# Reading a nanobody's interface with Imm1

The surface in question belongs to the Streptomyces immunity protein Imm1, or possibly one domain of it. A nanobody covers a helical face where acidic and hydrophobic side chains alternate, along with the loops on either side.

Target sequence: MFEIRVICDPADADRVTAALTTAFAIGDARRYPTRDGKRTRLYLAADHHPAPKDWPTPEQAYASAPSINSEIGWTACTLATAECFTELDREFYLRKAALLDRIALLDEPAGTDGDATDTAFAAAVYLLDIDQPGVICDPRAYVRQQYARLHDQ

Starting nanobody: QVQLQESGGGLVQAGGSLRLTCALSERTYRIYRIGWFRQPPGKEREFVASLRWYRGKAHYTDSVKGRFTISRDNAENTLYLQMNSLKTEDTAVYYCAAADYYSASDKDSFNYWGQGTQVTVSS

Predicted starting complex, target first:
């Protein structure tokens, strides 16, 4: 655990904080003006991102998942009922990525690198882009880990 | 913005071997396809070999199967092309190419390219 101290223009404070959150696990953040009032001091409690300790198998990650058909229906319905210009939440993207991973896993024992594999990878990358966990890992393994954690909590 | 840098090209006699190296400028989880292309003199650039970065079988154009091997080293963030039993028709500029999710709208699209390395096979 360590503290990051930054002096920057007030207009940059949010962008700097966002960039630092990509690199580190950021806890409490405090902001104060400088003595001349022209800049901002940031004090950010920080730690390294935790390394993933478990990489569940697909069987472990999806043991309690609803059927593939049920998740297709939920995904389609959620998209169809979303308001224009409304962002869907993280749970939607996690469940979509997990669904696509499960579909790809059905195809891959036949030894094909097909469109399902590419689609599952893309959805997994999108979840990583949302979470920005600061680790470099197989995106589909990340989806399985996050999906398993969703059902444990 | 990943950057690709090829090395290992040169002049070699037919029947010989070369190993091409492609260094990626940064580690990223977003590269899903990476491969090699070549442009023979006076011809269009053509596919040689590719693989998915995290999983998948290598794919080769028919003319190089059994002679060329594509591989990667995740720790060094590096792609290789081992070229054996070289023929004069393998003479070309060889390019490393990569595709990430946001740039690969088509299944065969590659959006990051190296500068190329010359391979010349003499008889």
């Amino acid at each position: 655990m360590f503290e990051i101290r930054v002096i920057c223009d007030p207009a940059d404070a949010d962008r700097v904080t966002a960039a630092l959150t990509t690199a580190f696990a950021i806890g409490d953040a405090r902001r104060y003006p400088t003595r001349d009032g022209k800049r901002t001091r940031l004090y950010l409690a920080a730690d390294h991102h935790p390394a993933p300790k478990d990489w569940p198998t697909p069987e472990q990650a999806y043991a309690s998942a609803p059927s593939i058909n049920s998740e297709i229906g939920w995904t389609a319905c959620t998209l169809a009922t979303a308001e224009c210009f409304t962002e869907l939440d993280r749970e939607f993207y996690l469940r979509k990525a997990a669904l696509l991973d499960r579909i790809a896993l059905l195809d891959e024992p036949a030894g094909t690198d097909g469109d399902a594999t590419d689609t599952a990878f893309a959805a997994a990358v999108y979840l990583l882009d949302i979470d920005q966990p600061g680790v470099i890992c197989d995106p589909r393994a990340y989806v399985r880990q996050q999906y398993a954690r969703l059902h444990d909590q | 913005q990943v950057q690709l840098q090829e090395s290992g090209g040169g002049l070699v006699q037919a029947g010989g071997s070369l190993r091409l190296t492609c260094a990626l400028s940064e580690r990223t989880y977003r590269i899903y396809r990476i491969g090699w292309f070549r442009q023979p003199p006076g011809k269009e650039r053509e596919f040689v070999a590719s693989l998915r970065w995290y999983r998948g079988k290598a794919h080769y154009t028919d003319s190089v199967k059994g002679r060329f091997t594509i591989s990667r080293d995740n720790a060094e963030n590096t792609l290789y092309l081992q070229m054996n039993s070289l023929k004069t028709e393998d003479t070309a500029v060889y390019y490393c190419a990569a595709a990430d999710y946001y740039s690969a709208s088509d299944k065969d699209s590659f959006n990051y390219w190296g500068q190329g390395t010359q391979v010349t096979v003499s008889s």

Every structure and outcome here is computed, with no laboratory measurement behind it. Residues are numbered sequentially along each chain, not by an antibody scheme. Each mutant is made from, and compared with, the best design so far, called the template. Mutations are always in the binder, whose three binding loops are CDR1, CDR2 and CDR3.

## The helical face and its flanking loops

What consequence do arginine 30 to glutamate, tyrosine 32 to histidine and tyrosine 102 to arginine have for binding?

Prediction: Binding weakens. In the template, CDR1's Arg30 forms a salt bridge with target Asp129, Tyr32 rests on target Asp118 and Phe121, and CDR3's Tyr102 only grazes the surface. The mutant has no reliable pose. Glutamate may repel Asp129, though the three effects cannot be separated.

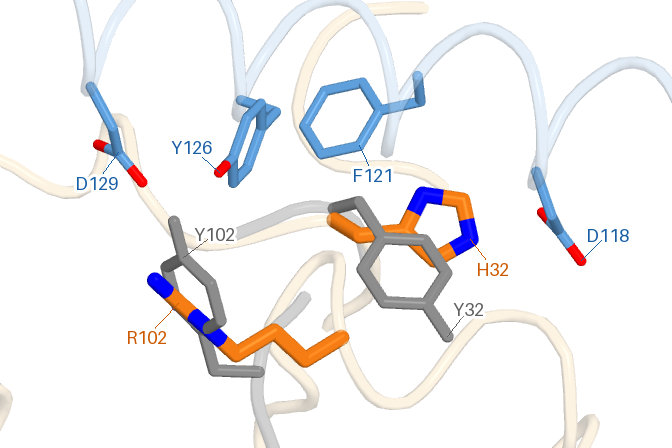
Tyrosine 102 to arginine and tyrosine 32 to histidine, overlaid on the template's pose near target Asp118, Phe121 and Asp129, with old side chains gray, new ones orange and target residues blue. In every panel, a dashed line is a polar contact in that particular model; the text follows the consensus of the predictions, so the two can differ.

Do tyrosine 29 to alanine, tyrosine 32 to proline and arginine 52 to lysine disrupt association?

Prediction: Yes, association suffers. CDR1's Tyr29 lies against target Val125 and Leu128 and hydrogen-bonds to Asp129, while CDR2's Arg52 pairs with target Asp113 and Asp118. The mutant cannot be placed confidently. Alanine offers little surface, proline constrains the backbone, and lysine bridges two acids less readily.

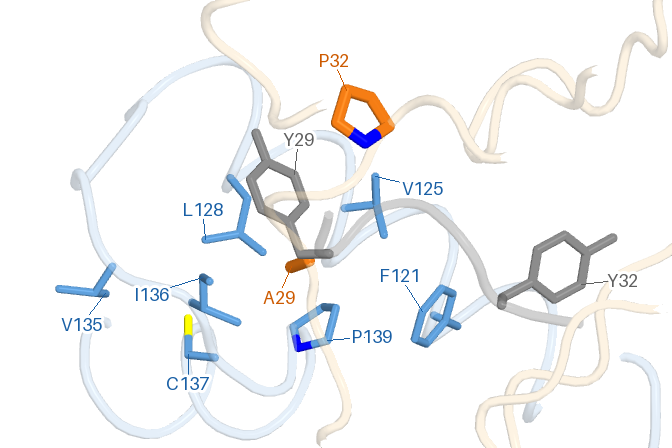
Tyrosine 29 to alanine and tyrosine 32 to proline near target Phe121, Val125 and Leu128.

Would arginine 27 to tyrosine, arginine 52 to glutamine and tyrosine 102 to tryptophan be a gain or a loss?

Prediction: A loss. The template's Arg27, in CDR1, leans on target Ile136. No dependable pose emerges, but glutamine lacks the charge for Arg52's salt bridges, and tryptophan adds bulk at a marginal contact.

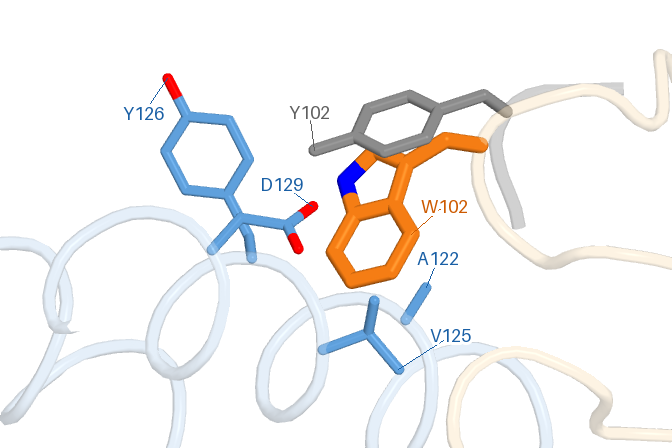
Tyrosine 102 to tryptophan, overlaid near target Val125, Tyr126 and Asp129.

Which label fits arginine 52 to serine, tyrosine 54 to isoleucine and tyrosine 101 to valine: beneficial, detrimental or neutral?

Prediction: Detrimental. CDR2's Tyr54 sits against target Phe121 and the Cys137 to Pro139 loop, hydrogen-bonding to the Cys137 backbone. CDR3's Tyr101 covers target Ala122 and Val125. Shortening three contact residues probably removes too much surface, and the mutant's placement is uncertain.

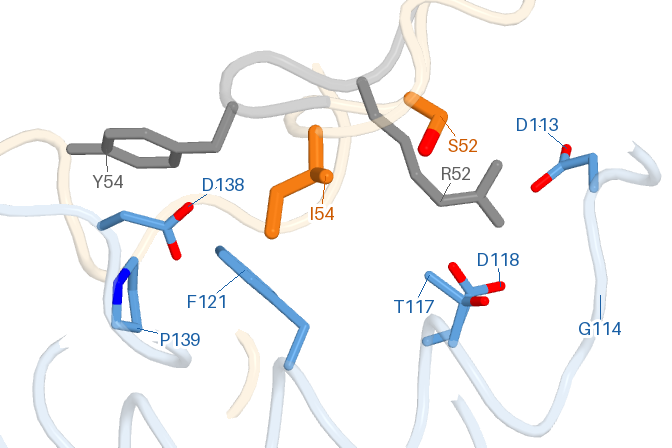
Tyrosine 54 to isoleucine and arginine 52 to serine near target Asp113, Asp118, Phe121 and Pro139.

Would swapping in arginine 27 to histidine, tyrosine 29 to isoleucine and arginine 52 to histidine improve the template?

Prediction: No, a setback. Isoleucine cannot reproduce Tyr29's hydrogen bond, and histidine, short and mostly uncharged, is an unlikely substitute for Arg52 between two aspartates. Without a credible pose, these remain inferences.

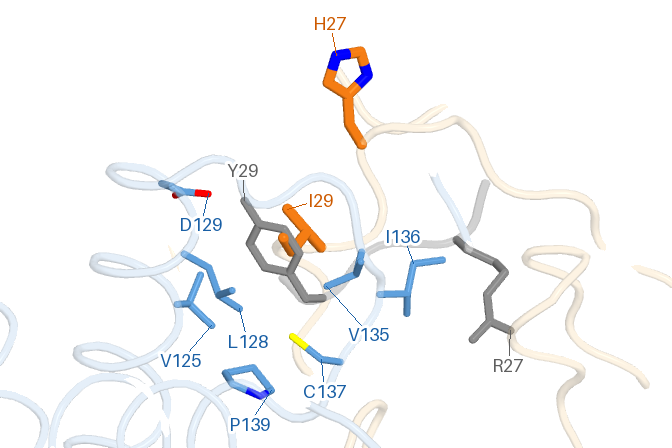
Tyrosine 29 to isoleucine and arginine 27 to histidine near target Leu128, Asp129 and Ile136.

What happens to binding with arginine 30 to tyrosine, tyrosine 32 to tryptophan and tyrosine 102 to phenylalanine?

Prediction: It weakens. The mutant finds no convincing position. It lacks the charge that pairs with target Asp129, and tryptophan may crowd target Asp118 and Phe121.

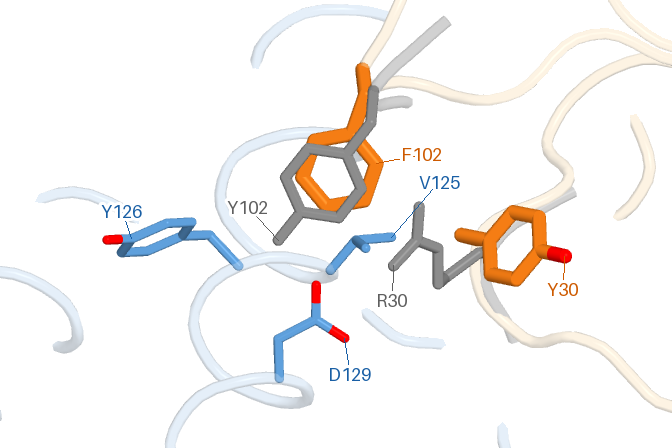
Arginine 30 to tyrosine and tyrosine 102 to phenylalanine, overlaid near target Val125, Tyr126 and Asp129.

## Around target Asp129 and Cys137

Do threonine 28 to isoleucine, tyrosine 29 to phenylalanine and tyrosine 54 to phenylalanine disrupt association?

Prediction: Yes, they do. The template's Thr28 merely brushes target Ile136. Both phenylalanines keep the ring but lose the hydroxyl, so hydrogen bonds to target Asp129 and Cys137 may be what is missing. The pose is unresolved.

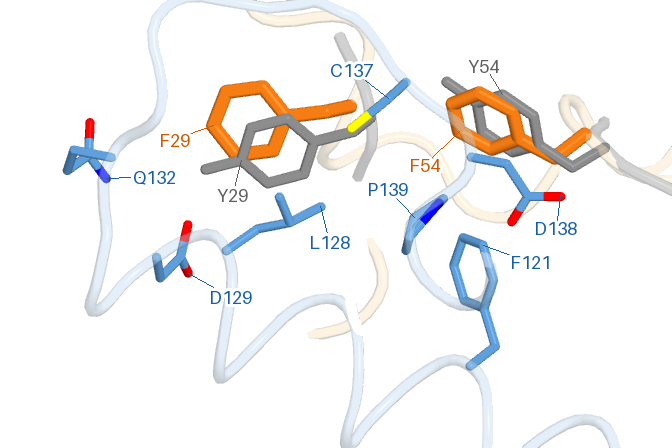
Tyrosines 54 and 29 to phenylalanine near target Phe121, Asp129 and Cys137.

Are arginine 27 to isoleucine, arginine 30 to lysine and tyrosine 54 to valine a gain or a loss?

Prediction: A loss. No trustworthy pose results. Isoleucine could suit target Ile136 and lysine preserves the charge facing target Asp129, but valine seems too short to span target Phe121 and Pro139.

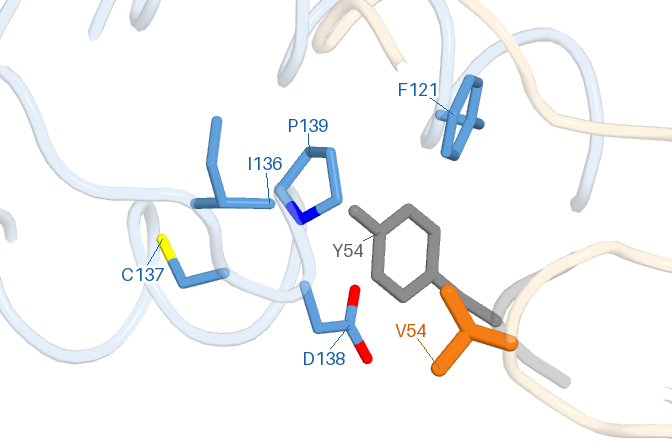
Tyrosine 54 to valine, overlaid near target Phe121, Cys137 and Pro139.

Are tyrosine 29 to phenylalanine and arginine 55 to lysine beneficial, detrimental or neutral?

Prediction: Detrimental. CDR2's Arg55 lies near target Arg144, and lysine retains that like charge. Even this conservative pair leaves the pose uncertain, which casts suspicion on the missing hydroxyl at position 29 without isolating it.

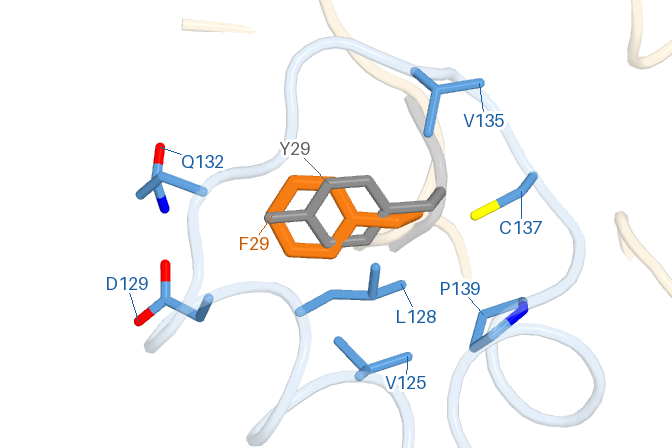
Tyrosine 29 to phenylalanine near target Val125, Leu128 and Asp129.

Would tyrosine 29 to histidine, tyrosine 32 to phenylalanine and lysine 57 to glycine improve the template?

Prediction: No, a step back. The template has a backbone hydrogen bond between CDR2's Lys57 and target Asp113. The mutant has no settled placement. Glycine may loosen that loop, and histidine may fall short of target Asp129.

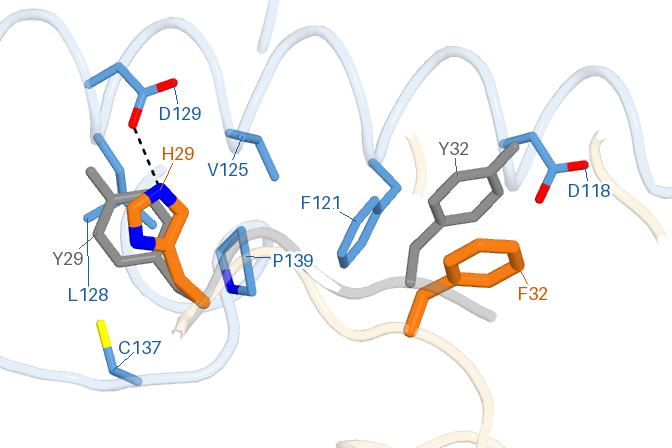
Tyrosine 29 to histidine and tyrosine 32 to phenylalanine near target Asp118, Phe121 and Asp129.

How do tyrosine 29 to serine, isoleucine 31 to valine and tyrosine 54 to aspartate affect binding?

Prediction: Binding weakens. The template's Ile31 only skims target Phe121, so losing two rings that cover hydrophobic surface is the likelier cause. Aspartate could also repel target Asp138, though there is no firm pose to check.

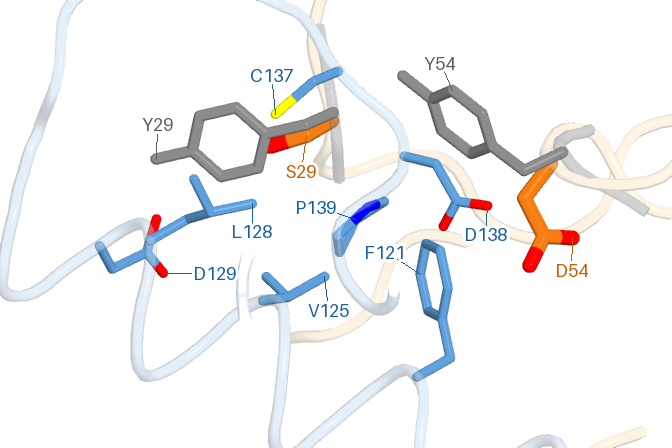
Tyrosine 54 to aspartate and tyrosine 29 to serine, overlaid near target Phe121, Leu128 and Asp138.

## Around target Asp118 and Phe121

Do tyrosine 32 to leucine and tyrosine 102 to serine disrupt association?

Prediction: No, association is greatly promoted. Leu32 keeps the packing on target Asp118 and Phe121, while Ser102 gives up faint contacts with target Tyr126 and Asp129. The binder's Arg33 now forms a salt bridge with Asp118, its Tyr101 reaches Phe121 and its Tyr29 packs against Asp129, although Lys57 loses its bond to target Asp113.

Removing bulk may let the neighbours settle closer, but neither mutation can take the credit alone. Both are carried into the new template.

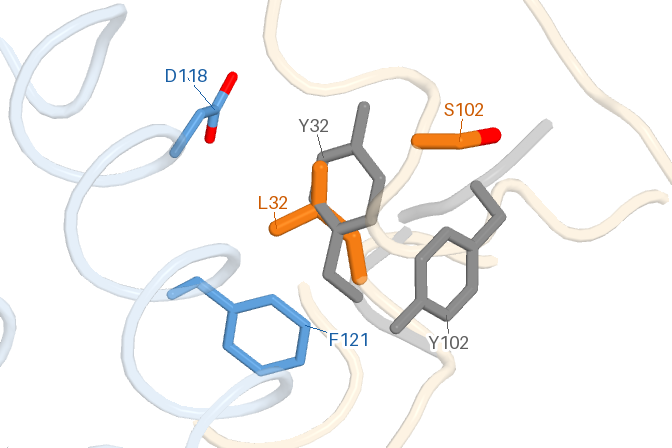
Tyrosine 32 to leucine and tyrosine 102 to serine, with target Asp118 and Phe121.

Would tyrosine 54 to arginine and lysine 107 to histidine be a gain or a loss?

Prediction: A large loss. The mutant cannot be positioned with confidence. Arginine probably fits poorly where the ring meets target Phe121 and Pro139, and histidine largely removes the charge of CDR3's Lys107, which grazes target Asp113, Asp115 and Asp118.

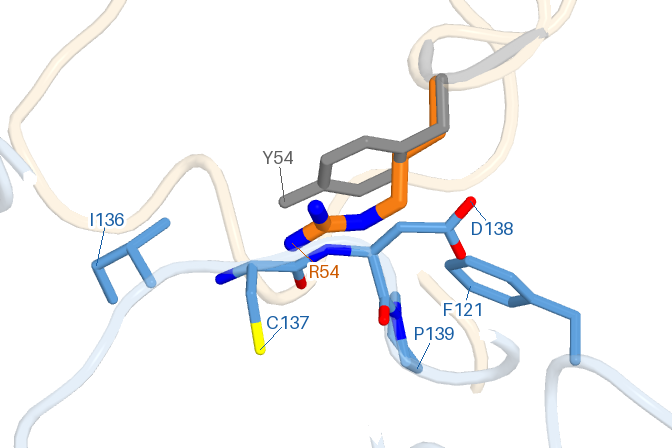
Tyrosine 54 to arginine, overlaid near target Phe121, Cys137 and Pro139.

Which label suits isoleucine 31 to serine, tyrosine 54 to phenylalanine and tyrosine 101 to phenylalanine: beneficial, detrimental or neutral?

Prediction: Strongly detrimental. Both rings remain, yet no reliable pose does. Tyr54's hydrogen bond to target Cys137 is again a suspect, though serine also removes a hydrophobic side chain beside target Phe121.

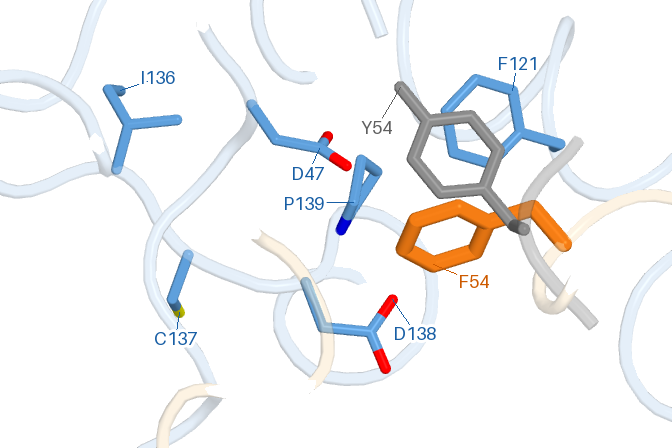
Tyrosine 54 to phenylalanine near target Phe121, Cys137 and Pro139.

## Charges at the rim and across the face

Would swapping in arginine 55 to threonine, serine 103 to arginine and serine 105 to tyrosine improve the template?

Prediction: Yes, an improvement. In this template Arg55 pairs with target Glu108 but sits close to target Arg140 and Arg144. Thr55 makes no lasting contact, so relief from repulsion may outweigh the lost salt bridge. In CDR3, Tyr105 adds packing on target Thr119, while position 103 has no stable contact before or after. The binder's Arg52 leaves target Thr117. Their separate shares are unknown, and all three mutations join the template.

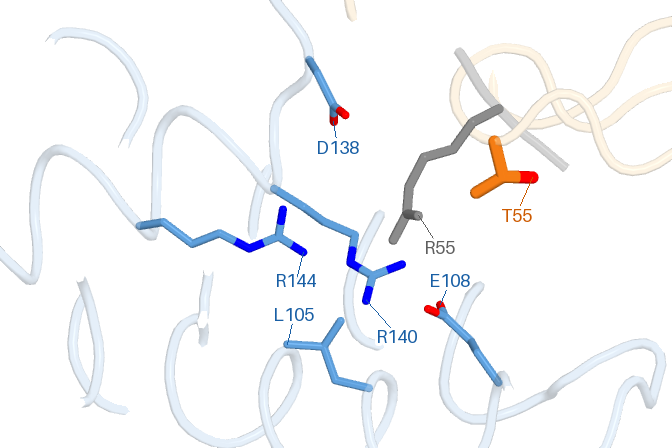
Arginine 55 to threonine near target Glu108, Arg140 and Arg144.

What consequence do arginine 33 to serine, lysine 57 to glutamate and phenylalanine 110 to tyrosine have for binding?

Prediction: Binding becomes much weaker. Ser33 loses the salt bridge with target Asp118. Lys57's hydrogen bond to the target Gly111 backbone gives way to a glutamate near target Asp113, while position 110 stays out of steady contact. The binder's Tyr29 and Ala104 also lose some packing. Removing two positive charges and adding a negative one probably suits this acidic patch badly.

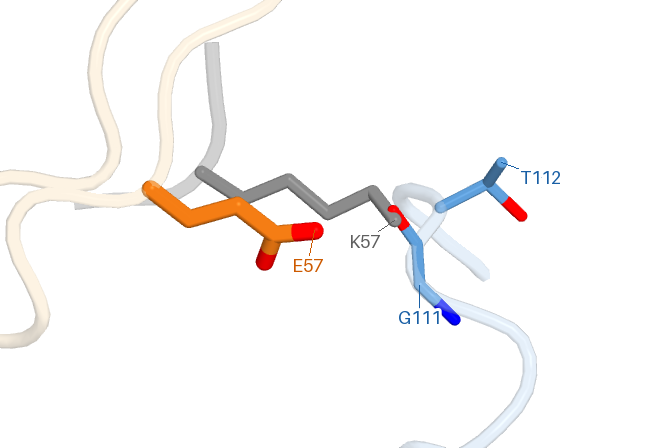
Lysine 57 to glutamate near target Gly111 and Thr112.

Do lysine 57 to glutamate and aspartate 100 to serine disrupt association?

Prediction: Yes, association is impaired. Glu57 again faces target Asp113. CDR3's Asp100 has no steady contact, and Ser100 only brushes target Asp118 and Phe121. The pose shifts: the binder's Ser102 gains contacts with target Asp113 and Gly114, but Leu32 and Arg33 lose Asp118, and Arg52 nears target Arg140. Repulsion from Glu57 fits both mutants that carry it, though it is never tested alone.

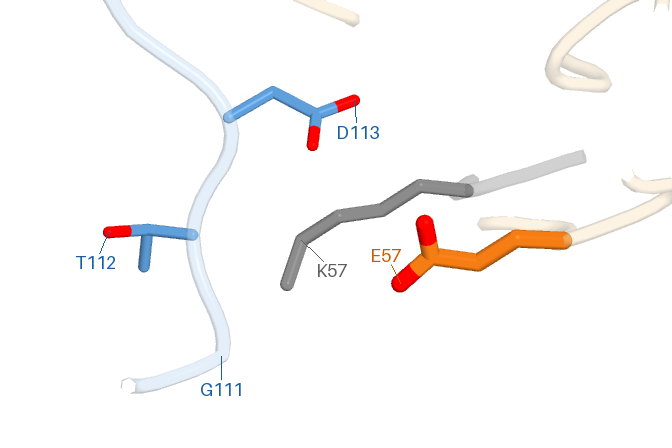
Lysine 57 to glutamate near target Gly111, Thr112 and Asp113.

Would tyrosine 29 to tryptophan, arginine 33 to asparagine and tyrosine 101 to tryptophan be a gain or a loss?

Prediction: A large loss. No dependable pose is found. Asparagine cannot form the salt bridge with target Asp118, and the larger rings may not fit where the tyrosines flank target Val125.

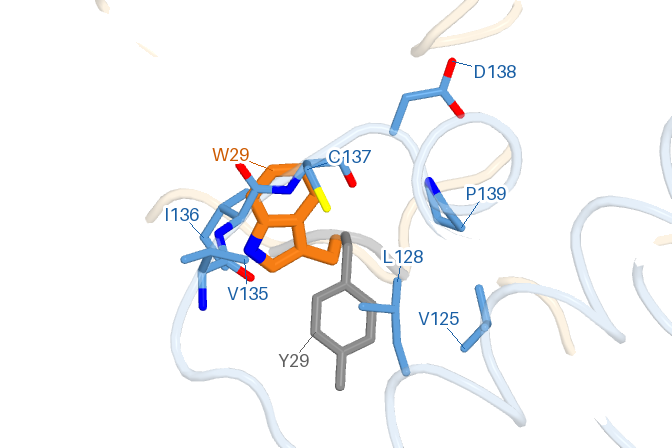
Tyrosine 29 to tryptophan, overlaid near target Val125, Leu128 and Pro139.

## The whole interface

The best design carries tyrosine 32 to leucine, arginine 55 to threonine, tyrosine 102 to serine, serine 103 to arginine and serine 105 to tyrosine. It is predicted to bind far better than the starting nanobody, with moderate confidence in the interface.

Final nanobody: QVQLQESGGGLVQAGGSLRLTCALSERTYRILRIGWFRQPPGKEREFVASLRWYTGKAHYTDSVKGRFTISRDNAENTLYLQMNSLKTEDTAVYYCAAADYSRAYDKDSFNYWGQGTQVTVSS

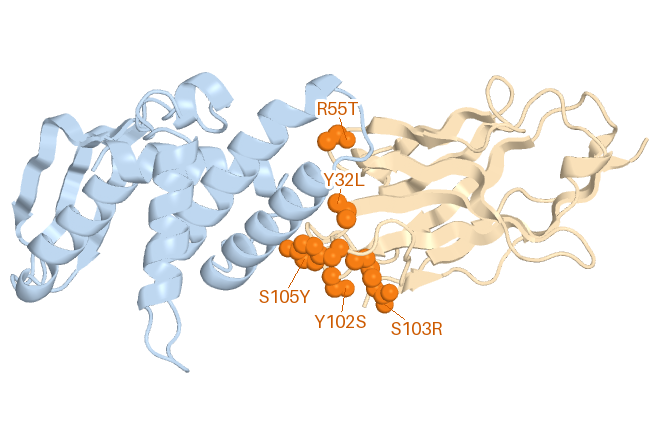
The final complex, with the target pale blue, the binder pale orange and side chains that differ from the start as orange spheres.

Since mutations always come in groups, lessons about single positions are inferences. The predictions favor tyrosines at binder positions 29 and 54, where each covers hydrophobic surface and makes a hydrogen bond, to target Asp129 and the Cys137 backbone respectively. They also favor binder Tyr101 over target Phe121, Ala122 and Val125, with leucine at 32 against Phe121, a small residue at 102 and tyrosine at 105 against target Thr119.

The target's acids call for positive partners. Binder Arg30 pairs with Asp129, Arg33 and Arg52 with Asp118, and Lys107 with Asp115, while binder Lys57 bonds to the target Gly111 backbone. Position 55, beside target Arg140 and Arg144, appears better suited to a small neutral side chain.

The predictions argue against replacing the binder's Tyr29 or Tyr54, even with phenylalanine, against giving up its salt-bridging arginines at 30, 33 and 52, and against placing an acid at 57 near target Asp113.